Client: Which surface of the target does this nanobody cover? The target is Pleckstrin homology-like domain family A member 2.

Target sequence: MKTPGEVLREGELEKRSDSLFQLWKKKRGVLTPDRLSLFPAGAGARPKELRFHSILKVDCVERTGKYVYFTIVTTDRKEIDFRCAGESCWSAAITLALIDFQNRRALQDFRGRQERAAPAPAPPGPRSS

Starting binder: EVQLVESGGGLVQPGGSLRLSCAASGFDFSGYYMSWVRQAPGKGLEWVATIKRLGGITDYVDSVKGRFTISRDNAKKSLYLQMNSLRAEDTAVYYCAKIDRETGGIDSRGQGTLVTVSS

Computed backbone of the complex, before any changes:
Amino acid sequence: MKTPGEVLREGELEKRSDSLFQLWKKKRGVLTPDRLSLFPAGAGARPKELRFHSILKVDCVERTGKYVYFTIVTTDRKEIDFRCAGESCWSAAITLALIDFQNRRALQDFRGRQERAAPAPAPPGPRSS
Amino acid sequence: EVQLVESGGGLVQPGGSLRLSCAASGFDFSGYYMSWVRQAPGKGLEWVATIKRLGGITDYVDSVKGRFTISRDNAKKSLYLQMNSLRAEDTAVYYCAKIDRETGGIDSRGQGTLVTVSS
Repeated sequence: MKTPGEVLREGELEKRSDSLFQLWKKKRGVLTPDRLSLFPAGAGARPKELRFHSILKVDCVERTGKYVYFTIVTTDRKEIDFRCAGESCWSAAITLALIDFQNRRALQDFRGRQERAAPAPAPPGPRSS
Repeated sequence: EVQLVESGGGLVQPGGSLRLSCAASGFDFSGYYMSWVRQAPGKGLEWVATIKRLGGITDYVDSVKGRFTISRDNAKKSLYLQMNSLRAEDTAVYYCAKIDRETGGIDSRGQGTLVTVSS
């Protein structure tokens, strides 16, 4: 059983800038069971948090000789582009963690619906034959 | 071979509308950001709009926000620019541009299509 905050992967990847200049910026990524945290190179800056609750999918785009390119698509239709060294396997790691998160949420939702729908226990009834 | 072919330009009155199209071939269209850029007579190239790979995120130069809409159809390898409430200052040759994944600059562009806004 994985605990919240357990680090599944830590290392470098590059995030494409949100600006129209579209430059690649190095980040230190920290993957946990519920999010990807992206720390910029500068001291004191707050990390960007990509919570799996708000992630729709990881779209694997292309593998070149130097980089693997992938896109995280959010539930509000944002596209966040990444690239990483091919041996780092970031896209696979994030995908597996996202699937595991989604499965855990689906199980919680299913159990919650069954508990709310369960009939009240019947009072002790007469003996049946 | 990368090819970008713009169409849909023409003469239109102020306040009118046009829809530009760009047919792309020779590259994996869905893997690239795409832009529209324009060049007014005697002026330099001006960025108009950019769209990310999947079409969900767009950005525009301030002068066209609310009037122009960039879109794409990755299955048809096509880029579009819907231009509404056209003004005389929108007169330009409009180019479809492929954005370099590494640098963010224009990697290729087409021959352009002329839009003239005149009463």

Consultant: It covers several strands rich in charged side chains, plus a loop bearing the target's Leu20 and Phe21. Numbering is sequential along each chain, with no antibody scheme. All structures and binding effects here are computed, not measured. Each design is compared with the best so far, the template.

Client: The first design changes Leu54 to Gly and Asp59 to Phe in the binder's CDR2. Leu54 rests against target Glu79 and hydrogen-bonds to it through the backbone, while Asp59 grazes target Leu20. What consequence does this have for binding?

Consultant: Predicted binding becomes weaker, and no reliable pose emerges. Glycine may sacrifice packing and loosen the loop, but this pair cannot separate the two edits.

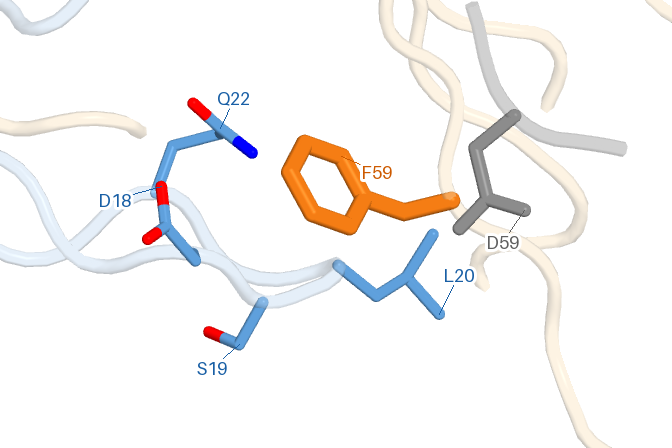
Binder Asp59 to Phe, with the old side chain gray, the new one orange, and target Asp18, Ser19, Leu20 and Gln22 blue. Here and below, any dashes link polar atoms that lie close in one sampled model; the text counts only contacts that most of the models share.

Client: In CDR3, Glu102 hydrogen-bonds to target Tyr69 and forms a salt bridge with target Arg83. Can I order Glu102 to Pro without losing binding?

Consultant: Yes, binding is predicted to improve, and this becomes the template. Pro102 makes backbone hydrogen bonds to target Trp24 and Arg83, though binder Arg53 loses contact with target Val61. Proline's ring probably holds the backbone in a suitable shape.

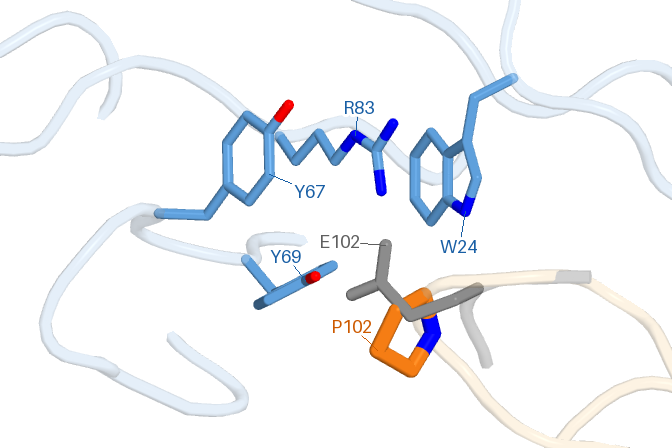
Glu102 to Pro, beside target Trp24, Tyr69 and Arg83.

Client: In CDR2, Lys52 pairs with target Asp18, lies against target Glu79 and bonds to its backbone. In CDR3, Arg101 meets the target through a Glu62 salt bridge, Tyr69 packing and a backbone bond to Trp24. Which direction does binding move with Lys52 to His plus Arg101 to Tyr?

Consultant: Sharply downward in the prediction, with no dependable pose. Losing two positive charges that face acidic residues is a plausible cause.

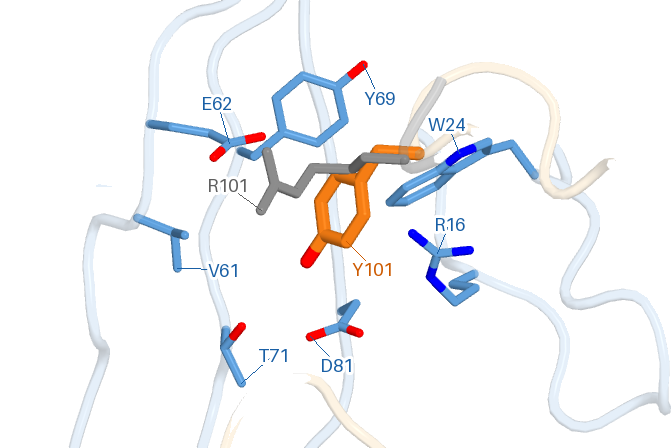
Arg101 to Tyr, near target Trp24, Glu62 and Tyr69.

Client: Is binding impaired by Lys52 to Arg alone, at that same contact with target Asp18 and Glu79?

Consultant: Yes, modelled binding is severely impaired, and the binder's placement is uncertain. The charge is preserved, so arginine's broader tip may be what fits poorly.

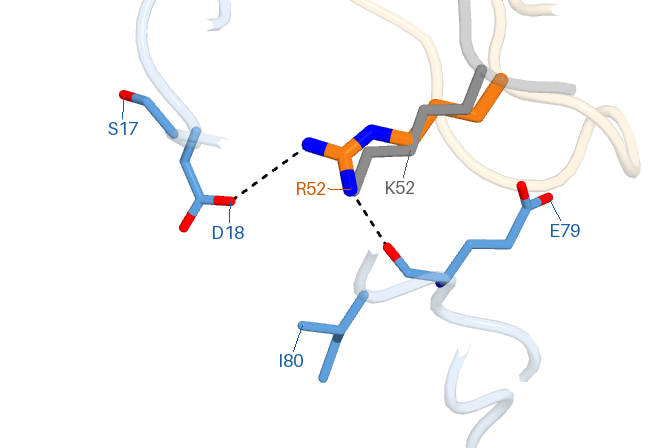
Lys52 to Arg, near target Ser17, Asp18 and Glu79.

Client: What happens if Lys52 to Arg comes with Ile99 to Leu, at a CDR3 position that only brushes target Arg16?

Consultant: Predicted binding becomes much weaker, again without a trustworthy pose. Arg52 alone produces such a drop, so Leu99 offers no evident rescue.

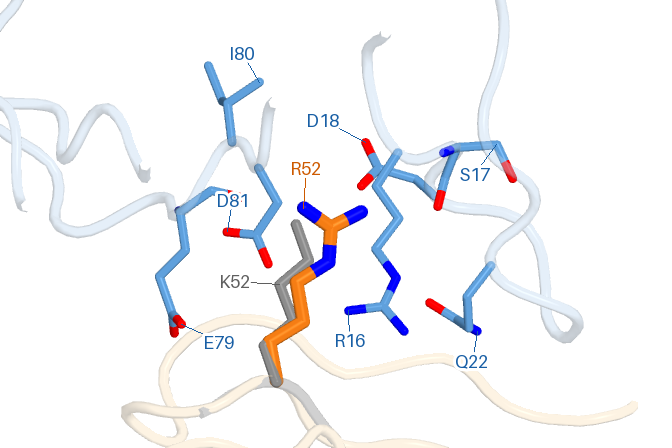
Lys52 to Arg, laid onto the template's pose near target Asp18, Glu79 and Asp81.

Client: Can I safely order Arg101 to Pro with Pro102 to Gly? Both backbones bond to target Trp24, while Arg101 also engages target Glu62 and Tyr69, and Pro102 target Arg83.

Consultant: No, binding is expected to drop steeply. No pose is convincing, but the pair removes a charge and shifts the loop's rigid point, which could disturb those contacts.

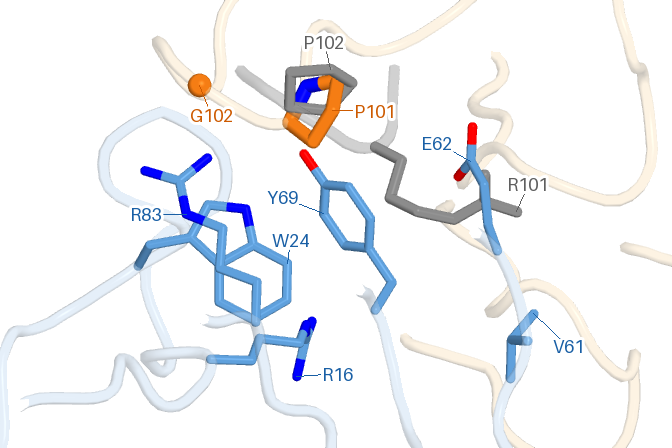
Arg101 to Pro and Pro102 to Gly, near target Trp24, Glu62 and Arg83.

Client: Gly104 in CDR3 lightly touches target Arg16, Phe21 and Gln22. Which way does binding move with Gly104 to Asp?

Consultant: Far downward, as computed, with no settled pose to explain it. The loop may need glycine's flexibility or lack room for a charged side chain.

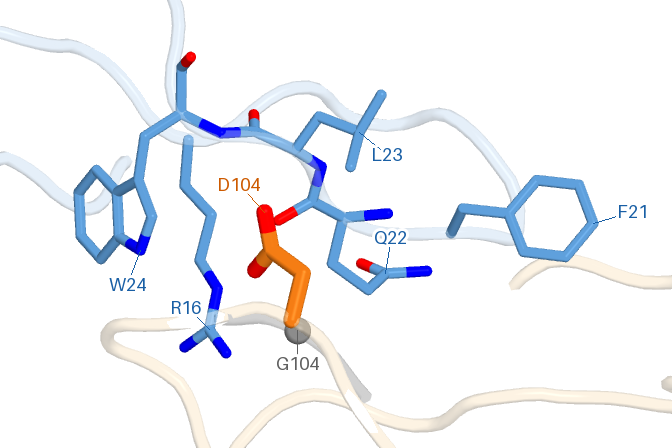
Gly104 to Asp, laid onto the template's pose near target Arg16, Phe21 and Gln22.

Client: In CDR2, Gly55 makes a backbone bond to target Glu79, and binder Asp59 skims target Asp18, Ser19 and Leu20. Is binding impaired by Gly55 to Leu with Asp59 to Phe?

Consultant: Not at all; predicted binding is enhanced, and both edits join the template. Leu55 lies against target Arg77 and Glu79 and bonds to both through its backbone. Phe59 covers the three loop residues, and binder Ile57 gains contact with target Glu79. Added packing probably helps, though neither edit can take sole credit.

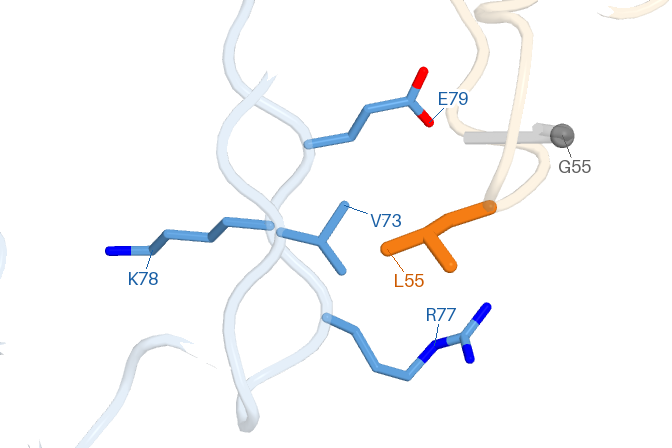
Gly55 to Leu, beside target Val73, Arg77 and Glu79.

Client: Tyr33 in CDR1 sits against target Arg16, Gln22 and Asp81, hydrogen-bonding to the last. What does Tyr33 to Leu do to binding?

Consultant: Modelled binding becomes stronger, so Leu33 enters the template. It keeps the contacts with target Arg16 and Gln22. Binder Lys52 trades its salt bridge with target Asp18 for one with Asp81 and bonds to target Gln22, while binder Ile57 loses its packing. The smaller residue seems to give the lysine access to a better partner.

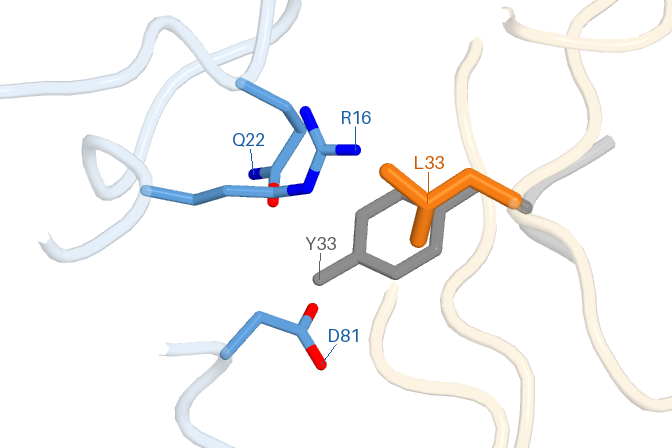
Tyr33 to Leu, beside target Arg16, Gln22 and Asp81.

Client: With Lys52 now engaging target Gln22, Glu79 and Asp81, can I order Lys52 to Arg without worry?

Consultant: No, predicted binding drops heavily. Arginine keeps target Gln22 and Glu79 and reaches the target's Ser17 backbone, but its salt bridge goes to Asp18 instead of Asp81. Lysine's shape apparently matters more than an extra hydrogen bond.

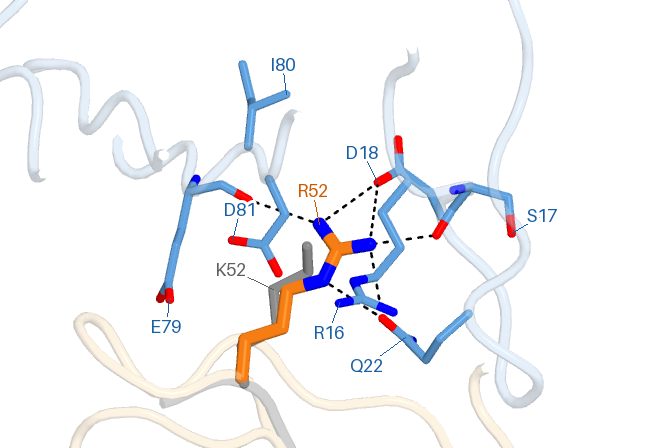
Lys52 to Arg, among target Ser17, Asp18, Gln22, Glu79 and Asp81.

Client: Arg101 now lies along target Val61, Glu62 and Tyr69, keeping its salt bridge, with backbone bonds to target Arg16 and Trp24. Gly104 grazes target Arg16 and Phe21. Where does binding go with Arg101 to Glu plus Gly104 to Ala?

Consultant: Downward, by prediction. Glu101 pairs with target Arg83 instead, binder Pro102 loses its bond to that residue, and Ala104 finds no lasting contact. Repulsion from target Glu62 may shift the loop, though alanine could also contribute.

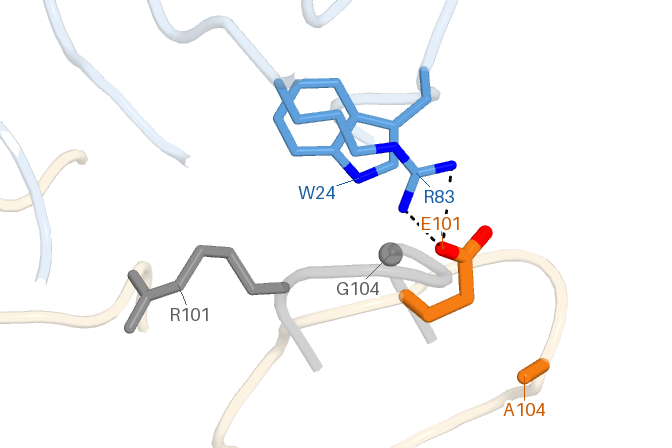
Arg101 to Glu and Gly104 to Ala, with the old binder laid onto the new pose near target Trp24 and Arg83.

Client: Leu33 touches target Arg16 and Gln22, and the Pro102 backbone bonds to target Arg83. Is binding impaired by Leu33 to Tyr with Pro102 to Glu?

Consultant: Yes, greatly, in the prediction. Tyr33 regains target Asp81, and the Glu102 backbone bonds to target Trp24 instead. Binder Thr50 loses its hold on target Leu20, and binder Lys52 its bond to target Gln22. Each restored residue fares worse in its earlier single comparison, so both probably contribute.

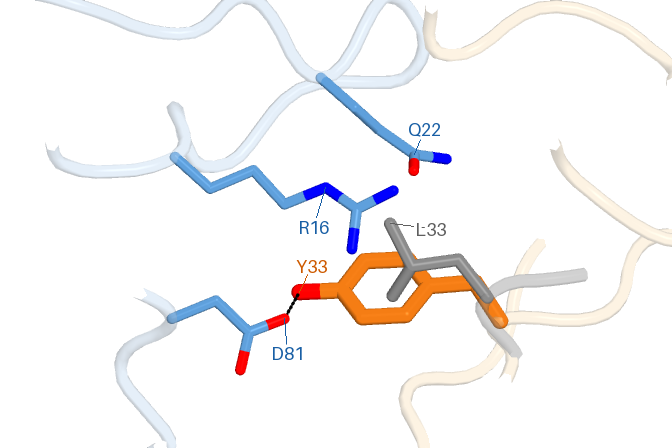
Leu33 to Tyr, beside target Arg16, Gln22 and Asp81.

Client: Ile57 in CDR2 only brushes target Arg77 and Glu79. What consequence does Ile57 to Thr have?

Consultant: Computed binding becomes weaker. Threonine brushes the same residues, so the contacts do not explain the loss.

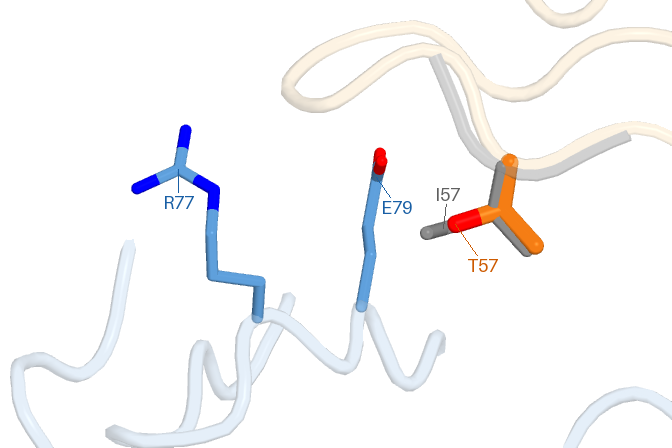
Ile57 to Thr, near target Arg77 and Glu79.

Client: Can I order Leu33 to Phe, at the contact with target Arg16 and Gln22, without losing binding?

Consultant: No, binding is expected to drop. Phenylalanine keeps both contacts and adds target Asp81, but binder Lys52 loses its bond to target Gln22. Binder Thr50 and Leu55 also lose packing against target Leu20 and Val73, respectively. As with tyrosine, the ring may crowd the lysine.

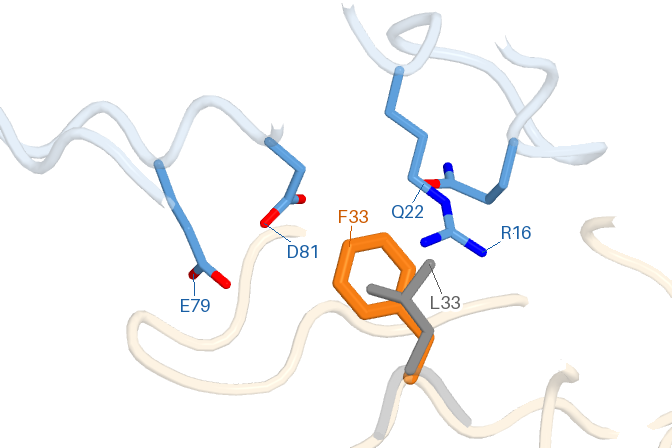
Leu33 to Phe, beside target Arg16, Gln22 and Asp81.

Client: Binder Phe59 covers target Asp18, Ser19, Leu20 and Gln22. Which direction does binding move with Phe59 to Asp?

Consultant: Steeply downward, as modelled. Aspartate scarcely reaches target Asp18 and Leu20. Binder Lys52 loses target Gln22 and Asp81, and binder Thr50 its bond to the target's Leu20 backbone. Lost packing and repulsion from target Asp18 are likely causes. This isolates the value of Phe59 and suggests that Gly54 is the liability in the first design.

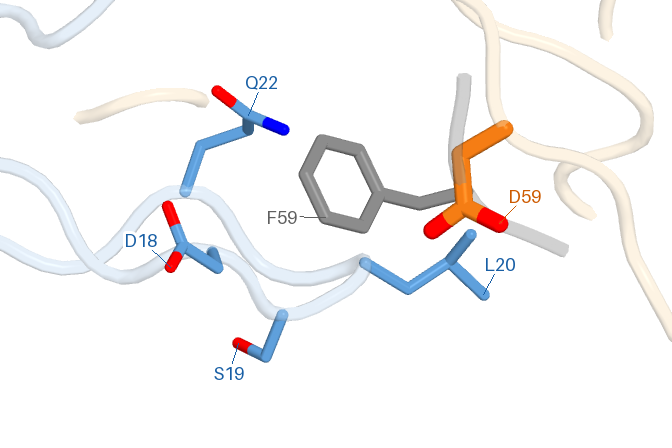
Binder Phe59 to Asp, beside target Asp18, Ser19, Leu20 and Gln22.

Client: Is binding impaired by Leu33 to Gln, where leucine meets target Arg16 and Gln22?

Consultant: Yes, predicted binding is badly impaired. Glutamine replaces that packing with a hydrogen bond to target Gln22, while binder Lys52 loses its own bond there and binder Thr50 its bond to target Leu20. A polar side chain may compete with the lysine.

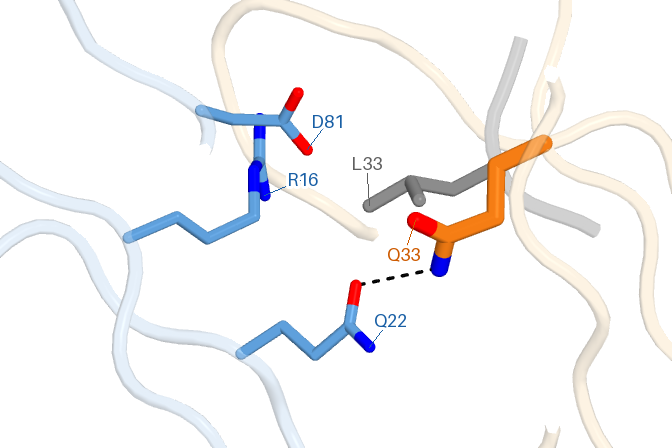
Leu33 to Gln, beside target Arg16, Gln22 and Asp81.

Client: Which design is best overall?

Consultant: The template carrying Tyr33 to Leu, Gly55 to Leu, Asp59 to Phe and Glu102 to Pro. It is predicted to bind far better than the start, with a confidently modelled interface.

Final binder: EVQLVESGGGLVQPGGSLRLSCAASGFDFSGYLMSWVRQAPGKGLEWVATIKRLLGITFYVDSVKGRFTISRDNAKKSLYLQMNSLRAEDTAVYYCAKIDRPTGGIDSRGQGTLVTVSS

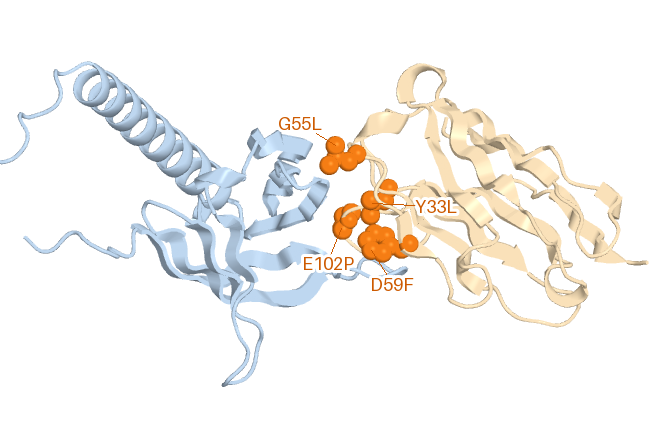
The final complex, with the target pale blue, the binder pale orange and side chains that differ from the start as orange spheres.

Client: What does this target want from a binder?

Consultant: Along the strands, the predictions favor backbone bonds from binder positions 53 to 55 to target Glu79, with leucines at 54 and 55 for packing and Arg53 paired with target Asp59. Over the target's Leu20 loop, they favor an aromatic residue at binder position 59, alongside Trp47 and Thr50. Between these patches, they favor lysine at 52 reaching target Gln22 and Asp81, beside a nonpolar, moderately sized leucine at 33. In CDR3, they favor Arg101 facing target Glu62, followed by a rigid Pro102.

In the binder, they argue against arginine at 52, aromatic rings or glutamine at 33, threonine at 57, and acidic residues at 59, 102 and 104. Every design replacing Leu54 or Arg101 also fares worse, although always with a second edit present.